# Substitutions in a minibinder against a DUF3060 protein

The target is a DUF3060 domain-containing protein from Pseudorhodoplanes sp. The site comprises a β-strand near its C-terminus and the neighbouring strands and loops.

Target sequence: MARSASLLLAALALAACGDNPDRTYSGVPGATHDCDQERKVAINGSGGTFTFSGTCERVSLNGASNTLTIEATKALDVKGDVNTVRIGAVDAISVSGSQNNVTYRTGLPGEQPKSASARGDRNGILQAK

Starting minibinder: SEERERLRRETDEAYERAARKAGGRARRSASGRVSVVIPGASPEAQALFIKFNQISSPDATEDELRQLLEQLREIIAA

Predicted complex (target, then binder):
Amino acid sequence: MARSASLLLAALALAACGDNPDRTYSGVPGATHDCDQERKVAINGSGGTFTFSGTCERVSLNGASNTLTIEATKALDVKGDVNTVRIGAVDAISVSGSQNNVTYRTGLPGEQPKSASARGDRNGILQAK
Amino acid sequence: SEERERLRRETDEAYERAARKAGGRARRSASGRVSVVIPGASPEAQALFIKFNQISSPDATEDELRQLLEQLREIIAA
């Protein structure tokens, strides 16, 4: 009976088109972020340097000339220009814009992510062991 | 300039060829812009990884584009 309310909350969460991040970084020069505390992260800005520990569910980067170092994330989304992202383990990568460079060591789990897509001008998603 | 545009097109073509040599794939927009996904640790993939930040310069001059094109061709030939 108490689990009915939990099931309804879970169903609503699954049905929601909620892309609301747990944390948004806007206009800051950088941060060290704990993915185990806040799992959905948006970065909106330019010229920042960010380091992520633990395993995020999603990191969304929107801007230019940012540098991200990520231990692990289920999903990475990059929109912008001249961003550099290094990832240890990742399951899905989507890049659009210009001259974005994303490197990863492995999938999450396994050797390769389930998906990797790069669109636009001279973007690269490269495995670097 | 017209020469710079030509060199940019040749560089895009060379980059696509280098990516395919490395076992990767490329996507082109309708305007011919190219992006790549290069999995694996082949010698070609490692060379492209090392070179990527060097060749992805915005606003490259004609001389820089000639140098980038030469470097991509060396990767393709290796």

The binder has 78 residues, so every higher residue number below belongs to the target. Initially, its second strand pairs with the target backbone from Arg122 to Gln127, while its second helix reaches Asn101 and Leu126. Every structure and binding effect described here is computed rather than measured.

## Step 1: R27Y/V34H/G40V/F49H

R27Y/V34H/G40V/F49H is predicted to weaken binding greatly. The variant cannot be placed reliably, so only the old contacts guide us. Binder Val34 and Gly40 make backbone hydrogen bonds at opposite ends of the paired strand, and Phe49 rests against target Leu126. Disturbed pairing or a polar histidine beside that leucine could each be responsible. The starting design stays.

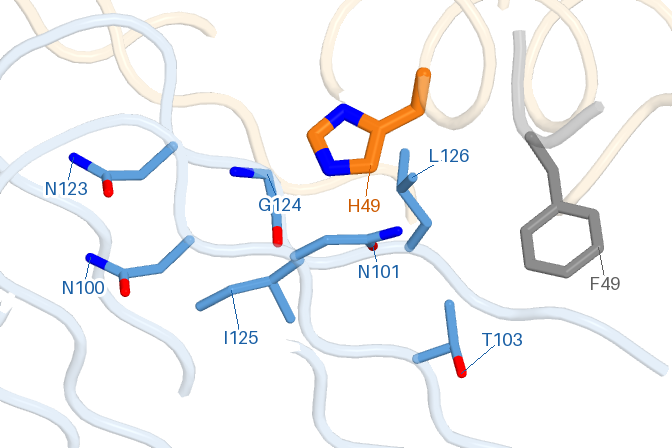
F49H overlaid on the earlier pose, with the old side chain gray, the new one orange and target residues, including Asn101 and Leu126, blue. Dashes in these pictures mark polar contacts in a single prediction; a bond that most other predictions lack is treated as absent in the text.

## Step 2: R27G/V36T/F52M/P58A

The modelled interface after R27G/V36T/F52M/P58A is plausibly less stable than the starting one. Thr36 keeps valine's backbone bonds to target Asn123 and Ile125, and the other substituted positions make little or no contact. Helix 2 gains some packing, while binder Val37 leaves target Ala116. Glycine may loosen the first strand, but its effect is not isolated.

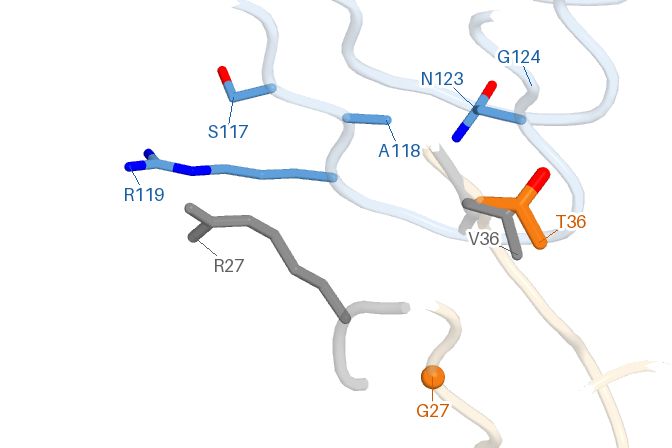
V36T and R27G beside target Ser117, Ala118, Arg119 and Asn123.

## Step 3: A41L/Q54R

Computed against the starting design, A41L/Q54R is positive for binding. Neither original residue holds a lasting contact. Leu41 now lies against target Leu126 and extends the backbone pairing to Gln127 and Lys129. The long Arg54 reaches target Val82 and hydrogen-bonds to Thr84 and the backbone of Asn83 and Gln99. Either substitution could supply the gain, and both carry forward.

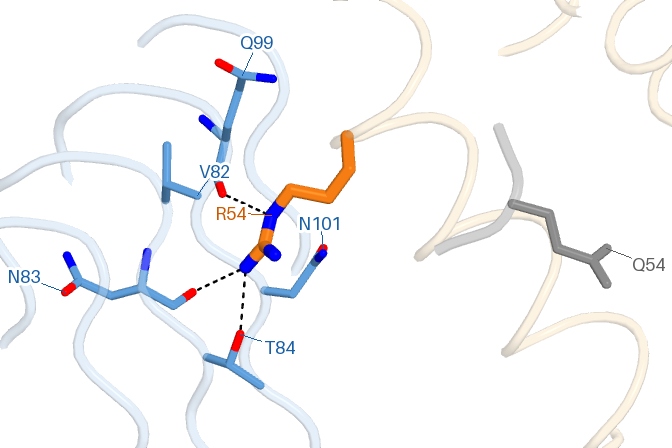
Q54R near target Val82, Thr84 and Gln99, with the old binder overlaid on the new pose.

## Step 4: R4L/N53I

R4L/N53I weakens predicted binding relative to the best design so far. Position 4 sits away from the interface. Binder Asn53 hydrogen-bonds to target Asn101 and, through its backbone, Gln99; isoleucine only leans against them. Losing those bonds probably contributes, as may the loss of helix 2 packing against target Leu126 and Val82.

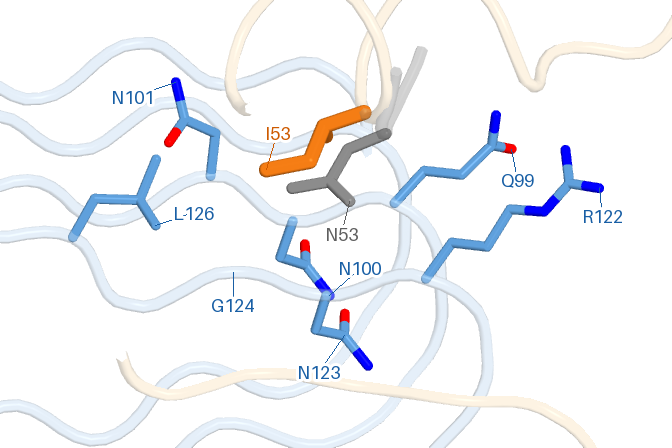
N53I among target Gln99, Asn101 and Arg122.

## Step 5: R25Y/R33H

After R25Y/R33H, the computed interface is plausibly much less stable. Tyr25 retains the hydrogen bond to target Ala116, and His33 still meets Asp121 and Arg122 while relieving a close approach of positive charges. Binder Asn53 loses its packing with Asn101, but the contacts do not explain so large a drop.

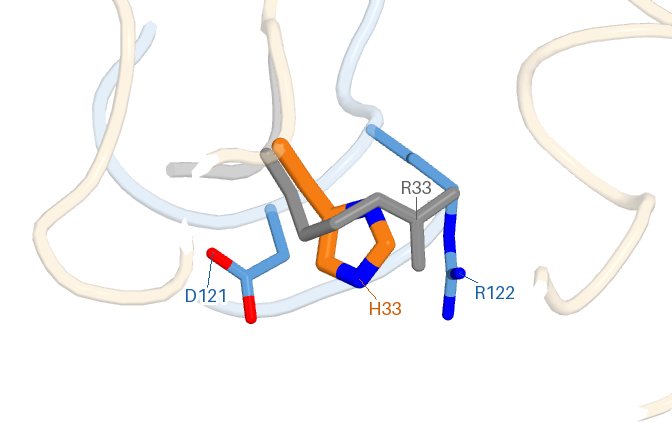
R33H beside target Asp121 and Arg122.

## Step 6: R27V/I38V/I50E/P58A

Against the best design so far, R27V/I38V/I50E/P58A computes as strongly positive for binding. On helix 2, Glu50 gives up isoleucine's contact with target Leu126 and forms a salt bridge with Arg86. Val27 removes a positive charge beside target Arg119. Val38 preserves the strand pairing, and Ala58 makes no lasting contact. Better charge complementarity is a likely explanation, though no substitution is tested alone. All four carry forward.

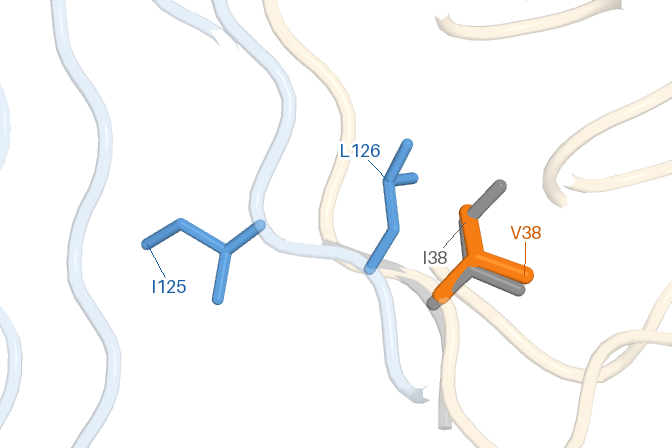
I38V beside target Ile125 and Leu126.

## Step 7: P39N/E50S

P39N/E50S is expected to weaken binding. In the loop after strand 2, Asn39 gains a hydrogen bond to target Tyr104 and touches Gln112. Ser50 keeps the backbone bond to Asn101 but loses the Arg86 salt bridge, which seems to outweigh those gains.

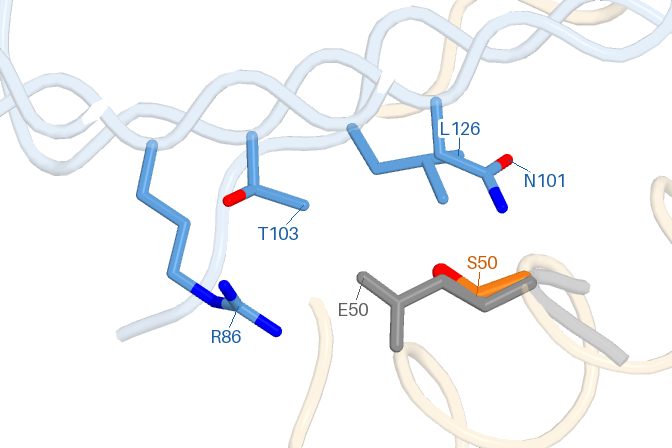
E50S near target Arg86 and Asn101.

## Step 8: E50D/S56D

The predicted interface after E50D/S56D is plausibly far less stable. Asp50 keeps the charge but, being a methylene shorter, apparently cannot reach target Arg86; the backbone bond to Asn101 also disappears. Binder position 56 only grazes the target before and after, although its new charge could contribute.

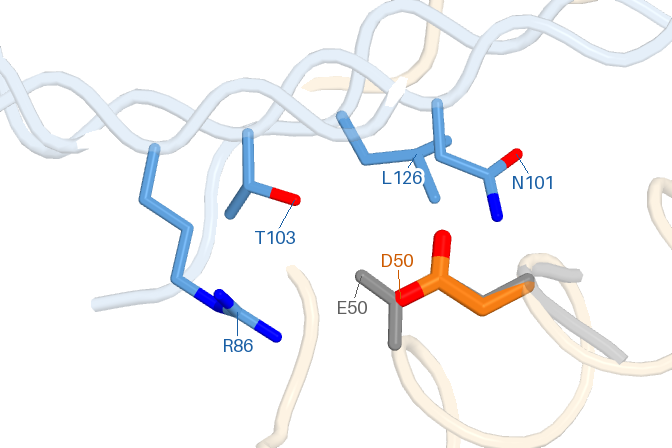
E50D with target Arg86, Asn101 and Thr103.

## Step 9: L41E/R54K

Computed against the best design so far, L41E/R54K is negative for binding. Glu41 loses leucine's hydrophobic contact with target Leu126 and its backbone pairing. Lys54 lacks arginine's branched hydrogen-bonding group, keeps only its backbone bond to Gln99, and brings positive charge near target Arg86. Both changes look unfavourable.

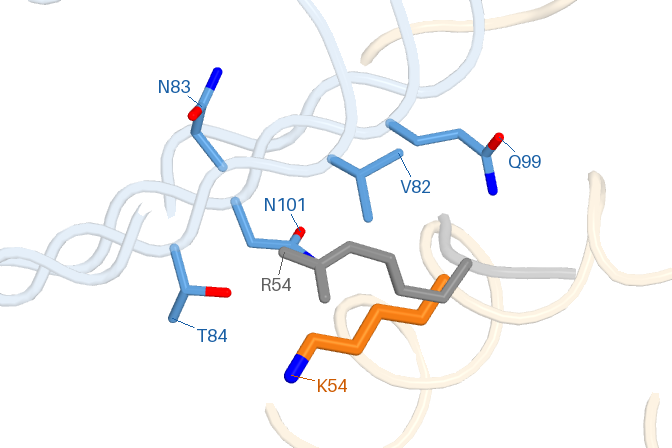
R54K near target Val82, Thr84 and Gln99.

## Step 10: T11A/A22L

T11A/A22L improves predicted binding. Both positions lie in helix 1, and neither engages the target before or after. Elsewhere, binder Ser29 and Ser31 gain hydrogen bonds to target Asp121, and Ser29 meets Gly120. The effect is presumably indirect, perhaps through a steadier helix supporting the binder's hairpin. Both substitutions carry forward.

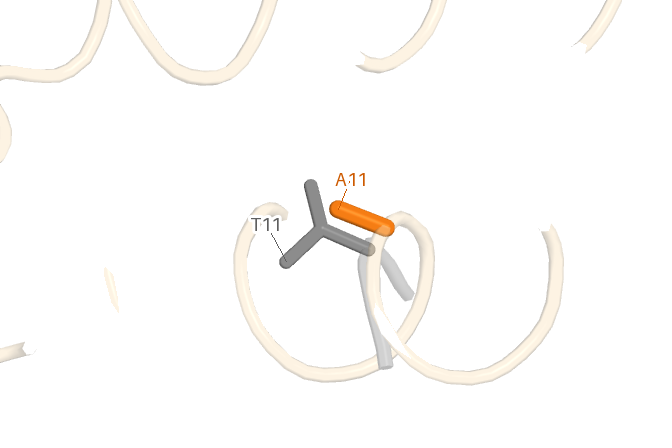
T11A, with no target residue near enough to be drawn.

## Step 11: S29N/L41F/F49E/S56V

With S29N/L41F/F49E/S56V, the modelled interface is plausibly much less stable, and no dependable binding geometry emerges. Beforehand, binder Ser29 bonds to target Asp121, while Leu41 and Phe49 both cover Leu126. Putting a carboxylate and a bulkier ring around that leucine may be disruptive, but the causes cannot be separated.

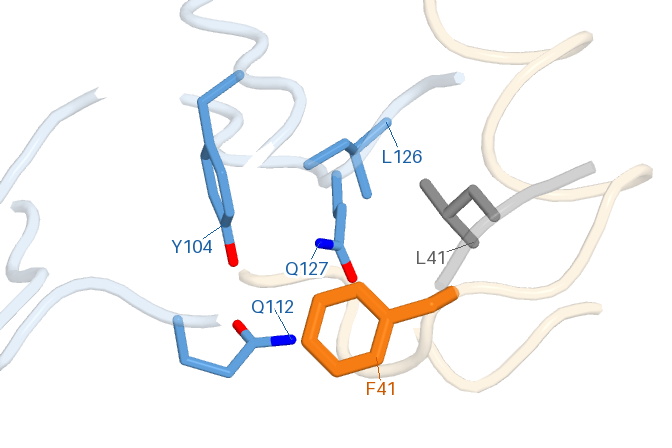
L41F near target Tyr104, Leu126 and Gln127.

## Step 12: E50L/R54Q

Relative to the best design so far, E50L/R54Q computes as strongly negative for binding. Leu50 nestles against target Asn101, Thr103 and Leu126 but cannot pair with Arg86. Gln54 merely brushes the patch where arginine makes its hydrogen bonds. Extra packing appears a poor exchange for these polar interactions.

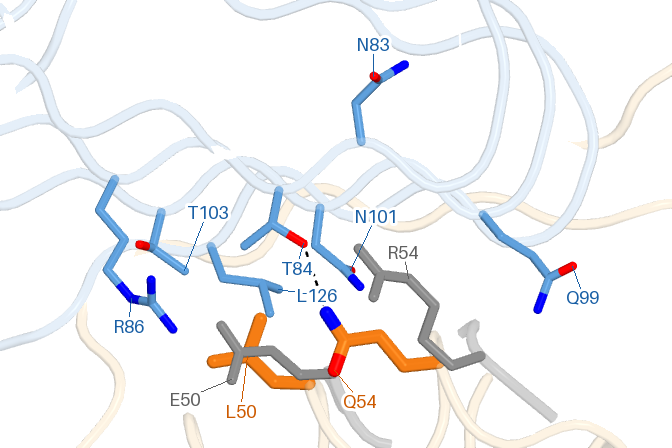
R54Q and E50L with target Thr84, Arg86 and Asn101.

## Step 13: Q46D/N53Y

Q46D/N53Y is predicted to weaken binding sharply, leaving the binder's placement uncertain. In the best design so far, Gln46 contacts target Thr103 and Ala128, and Asn53 fits among Asn101, Arg122 and Asn123. Tyrosine may be too large for that space, and aspartate may be too short or too charged to replace glutamine.

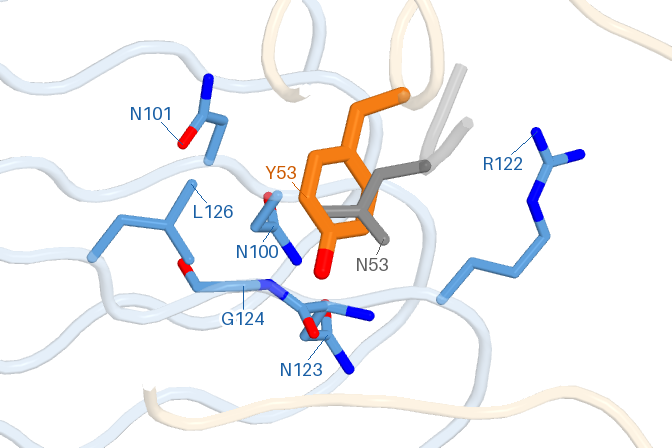
N53Y among target Asn101, Arg122 and Asn123.

## Step 14: D12A/V38W/F52Y/N53H

The computed interface after D12A/V38W/F52Y/N53H is plausibly far less stable, with no trustworthy complex to inspect. Binder Asp12 and Phe52 have little contact to lose. The likelier causes are tryptophan crowding the strand where Val38 meets target Leu126, or histidine disrupting Asn53's bond to Asn101.

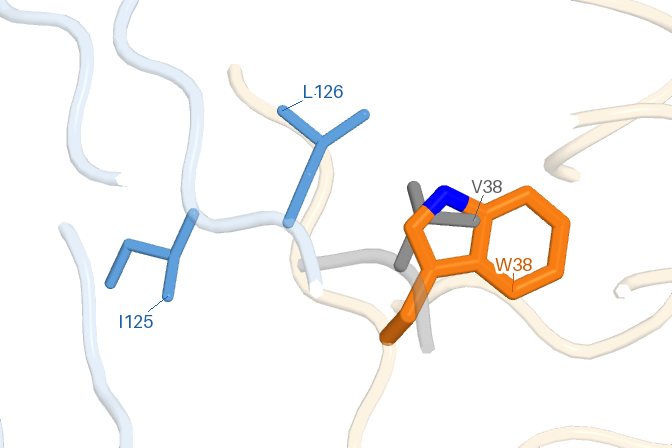
V38W beside target Ile125 and Leu126.

## Step 15: V36Y/V37S

Computed against the best design so far, V36Y/V37S is strongly negative for binding, and its docking is unresolved. Both valines sit centrally in strand 2, where Val36 pairs with the target backbone and Val37 touches Ile125. Tyrosine's bulk could distort the pairing, while serine sacrifices hydrophobic surface and strand propensity.

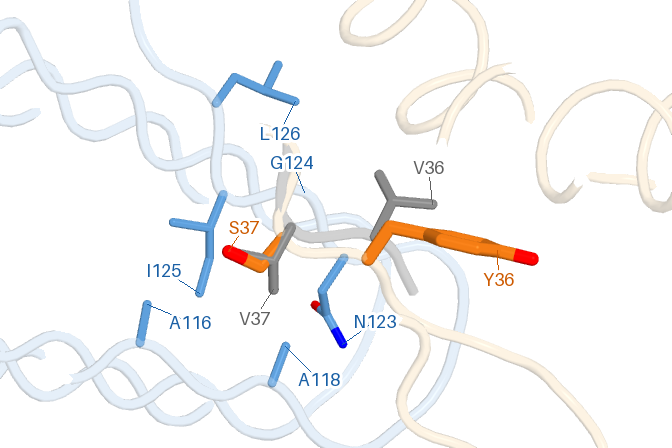
V36Y and V37S near target Ala116, Asn123 and Ile125.

## Step 16: E50Q/R54Y

E50Q/R54Y greatly weakens predicted binding. Gln50 has glutamate's length without its charge, and loses both the Arg86 salt bridge and the Asn101 backbone bond. Tyr54 still reaches target Val82 and Thr84 but lacks arginine's side-chain bonds to the Asn83 and Gln99 backbone. Reach alone seems insufficient for this pair.

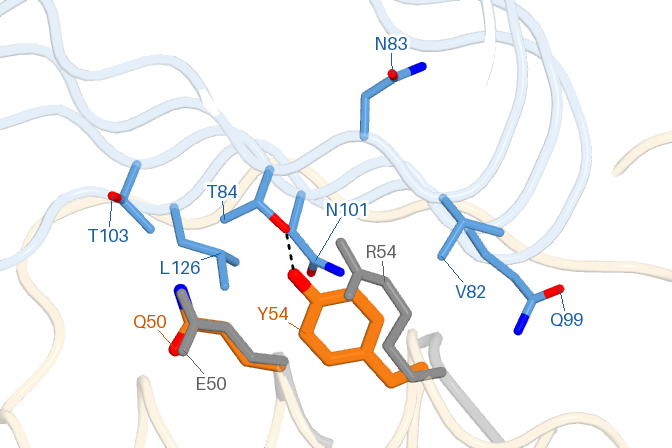
R54Y and E50Q with target Val82, Thr84, Gln99 and Asn101.

## The resulting design and what this target wants

The best design overall comes from step 10. It carries T11A/A22L/R27V/I38V/A41L/I50E/Q54R/P58A and is predicted to bind far better than the start, with a confidently modelled interface.

Final sequence: SEERERLRREADEAYERAARKLGGRAVRSASGRVSVVVPGLSPEAQALFEKFNRISSADATEDELRQLLEQLREIIAA

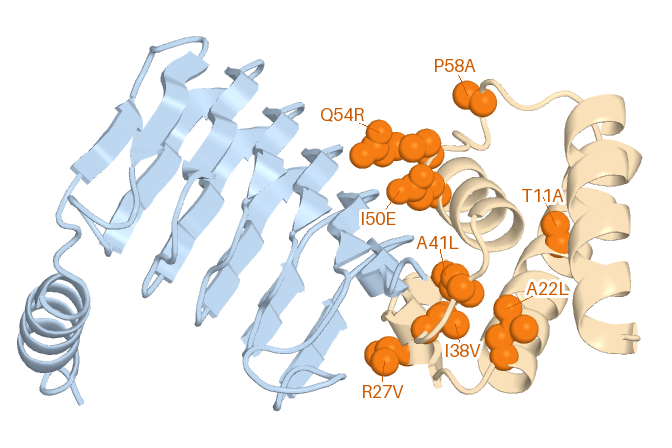
The final complex, with the target pale blue, the binder pale orange and side chains that differ from the start as orange spheres.

The predictions favor a binder that extends the target's sheet through positions 34 to 38, with compact hydrophobic residues such as valine at 36 to 38. Gly40 and Leu41 continue the backbone bonding, and Val38, Leu41 and Phe49 gather around target Leu126.

On helix 2, they favor specific polar side chains: glutamate at 50 to reach target Arg86, asparagine at 53 for Asn101, and arginine at 54 for Thr84 and the nearby backbone. A neutral residue at 27, near target Arg119, and Ala11 with Leu22 in helix 1 also accompany gains.

They disfavor bulky aromatics in the paired strand, acidic replacements at 41 or 49, shorter or uncharged residues at 50, and replacement of Asn53 or Arg54. Because every step combines substitutions, these preferences for individual positions remain inferences.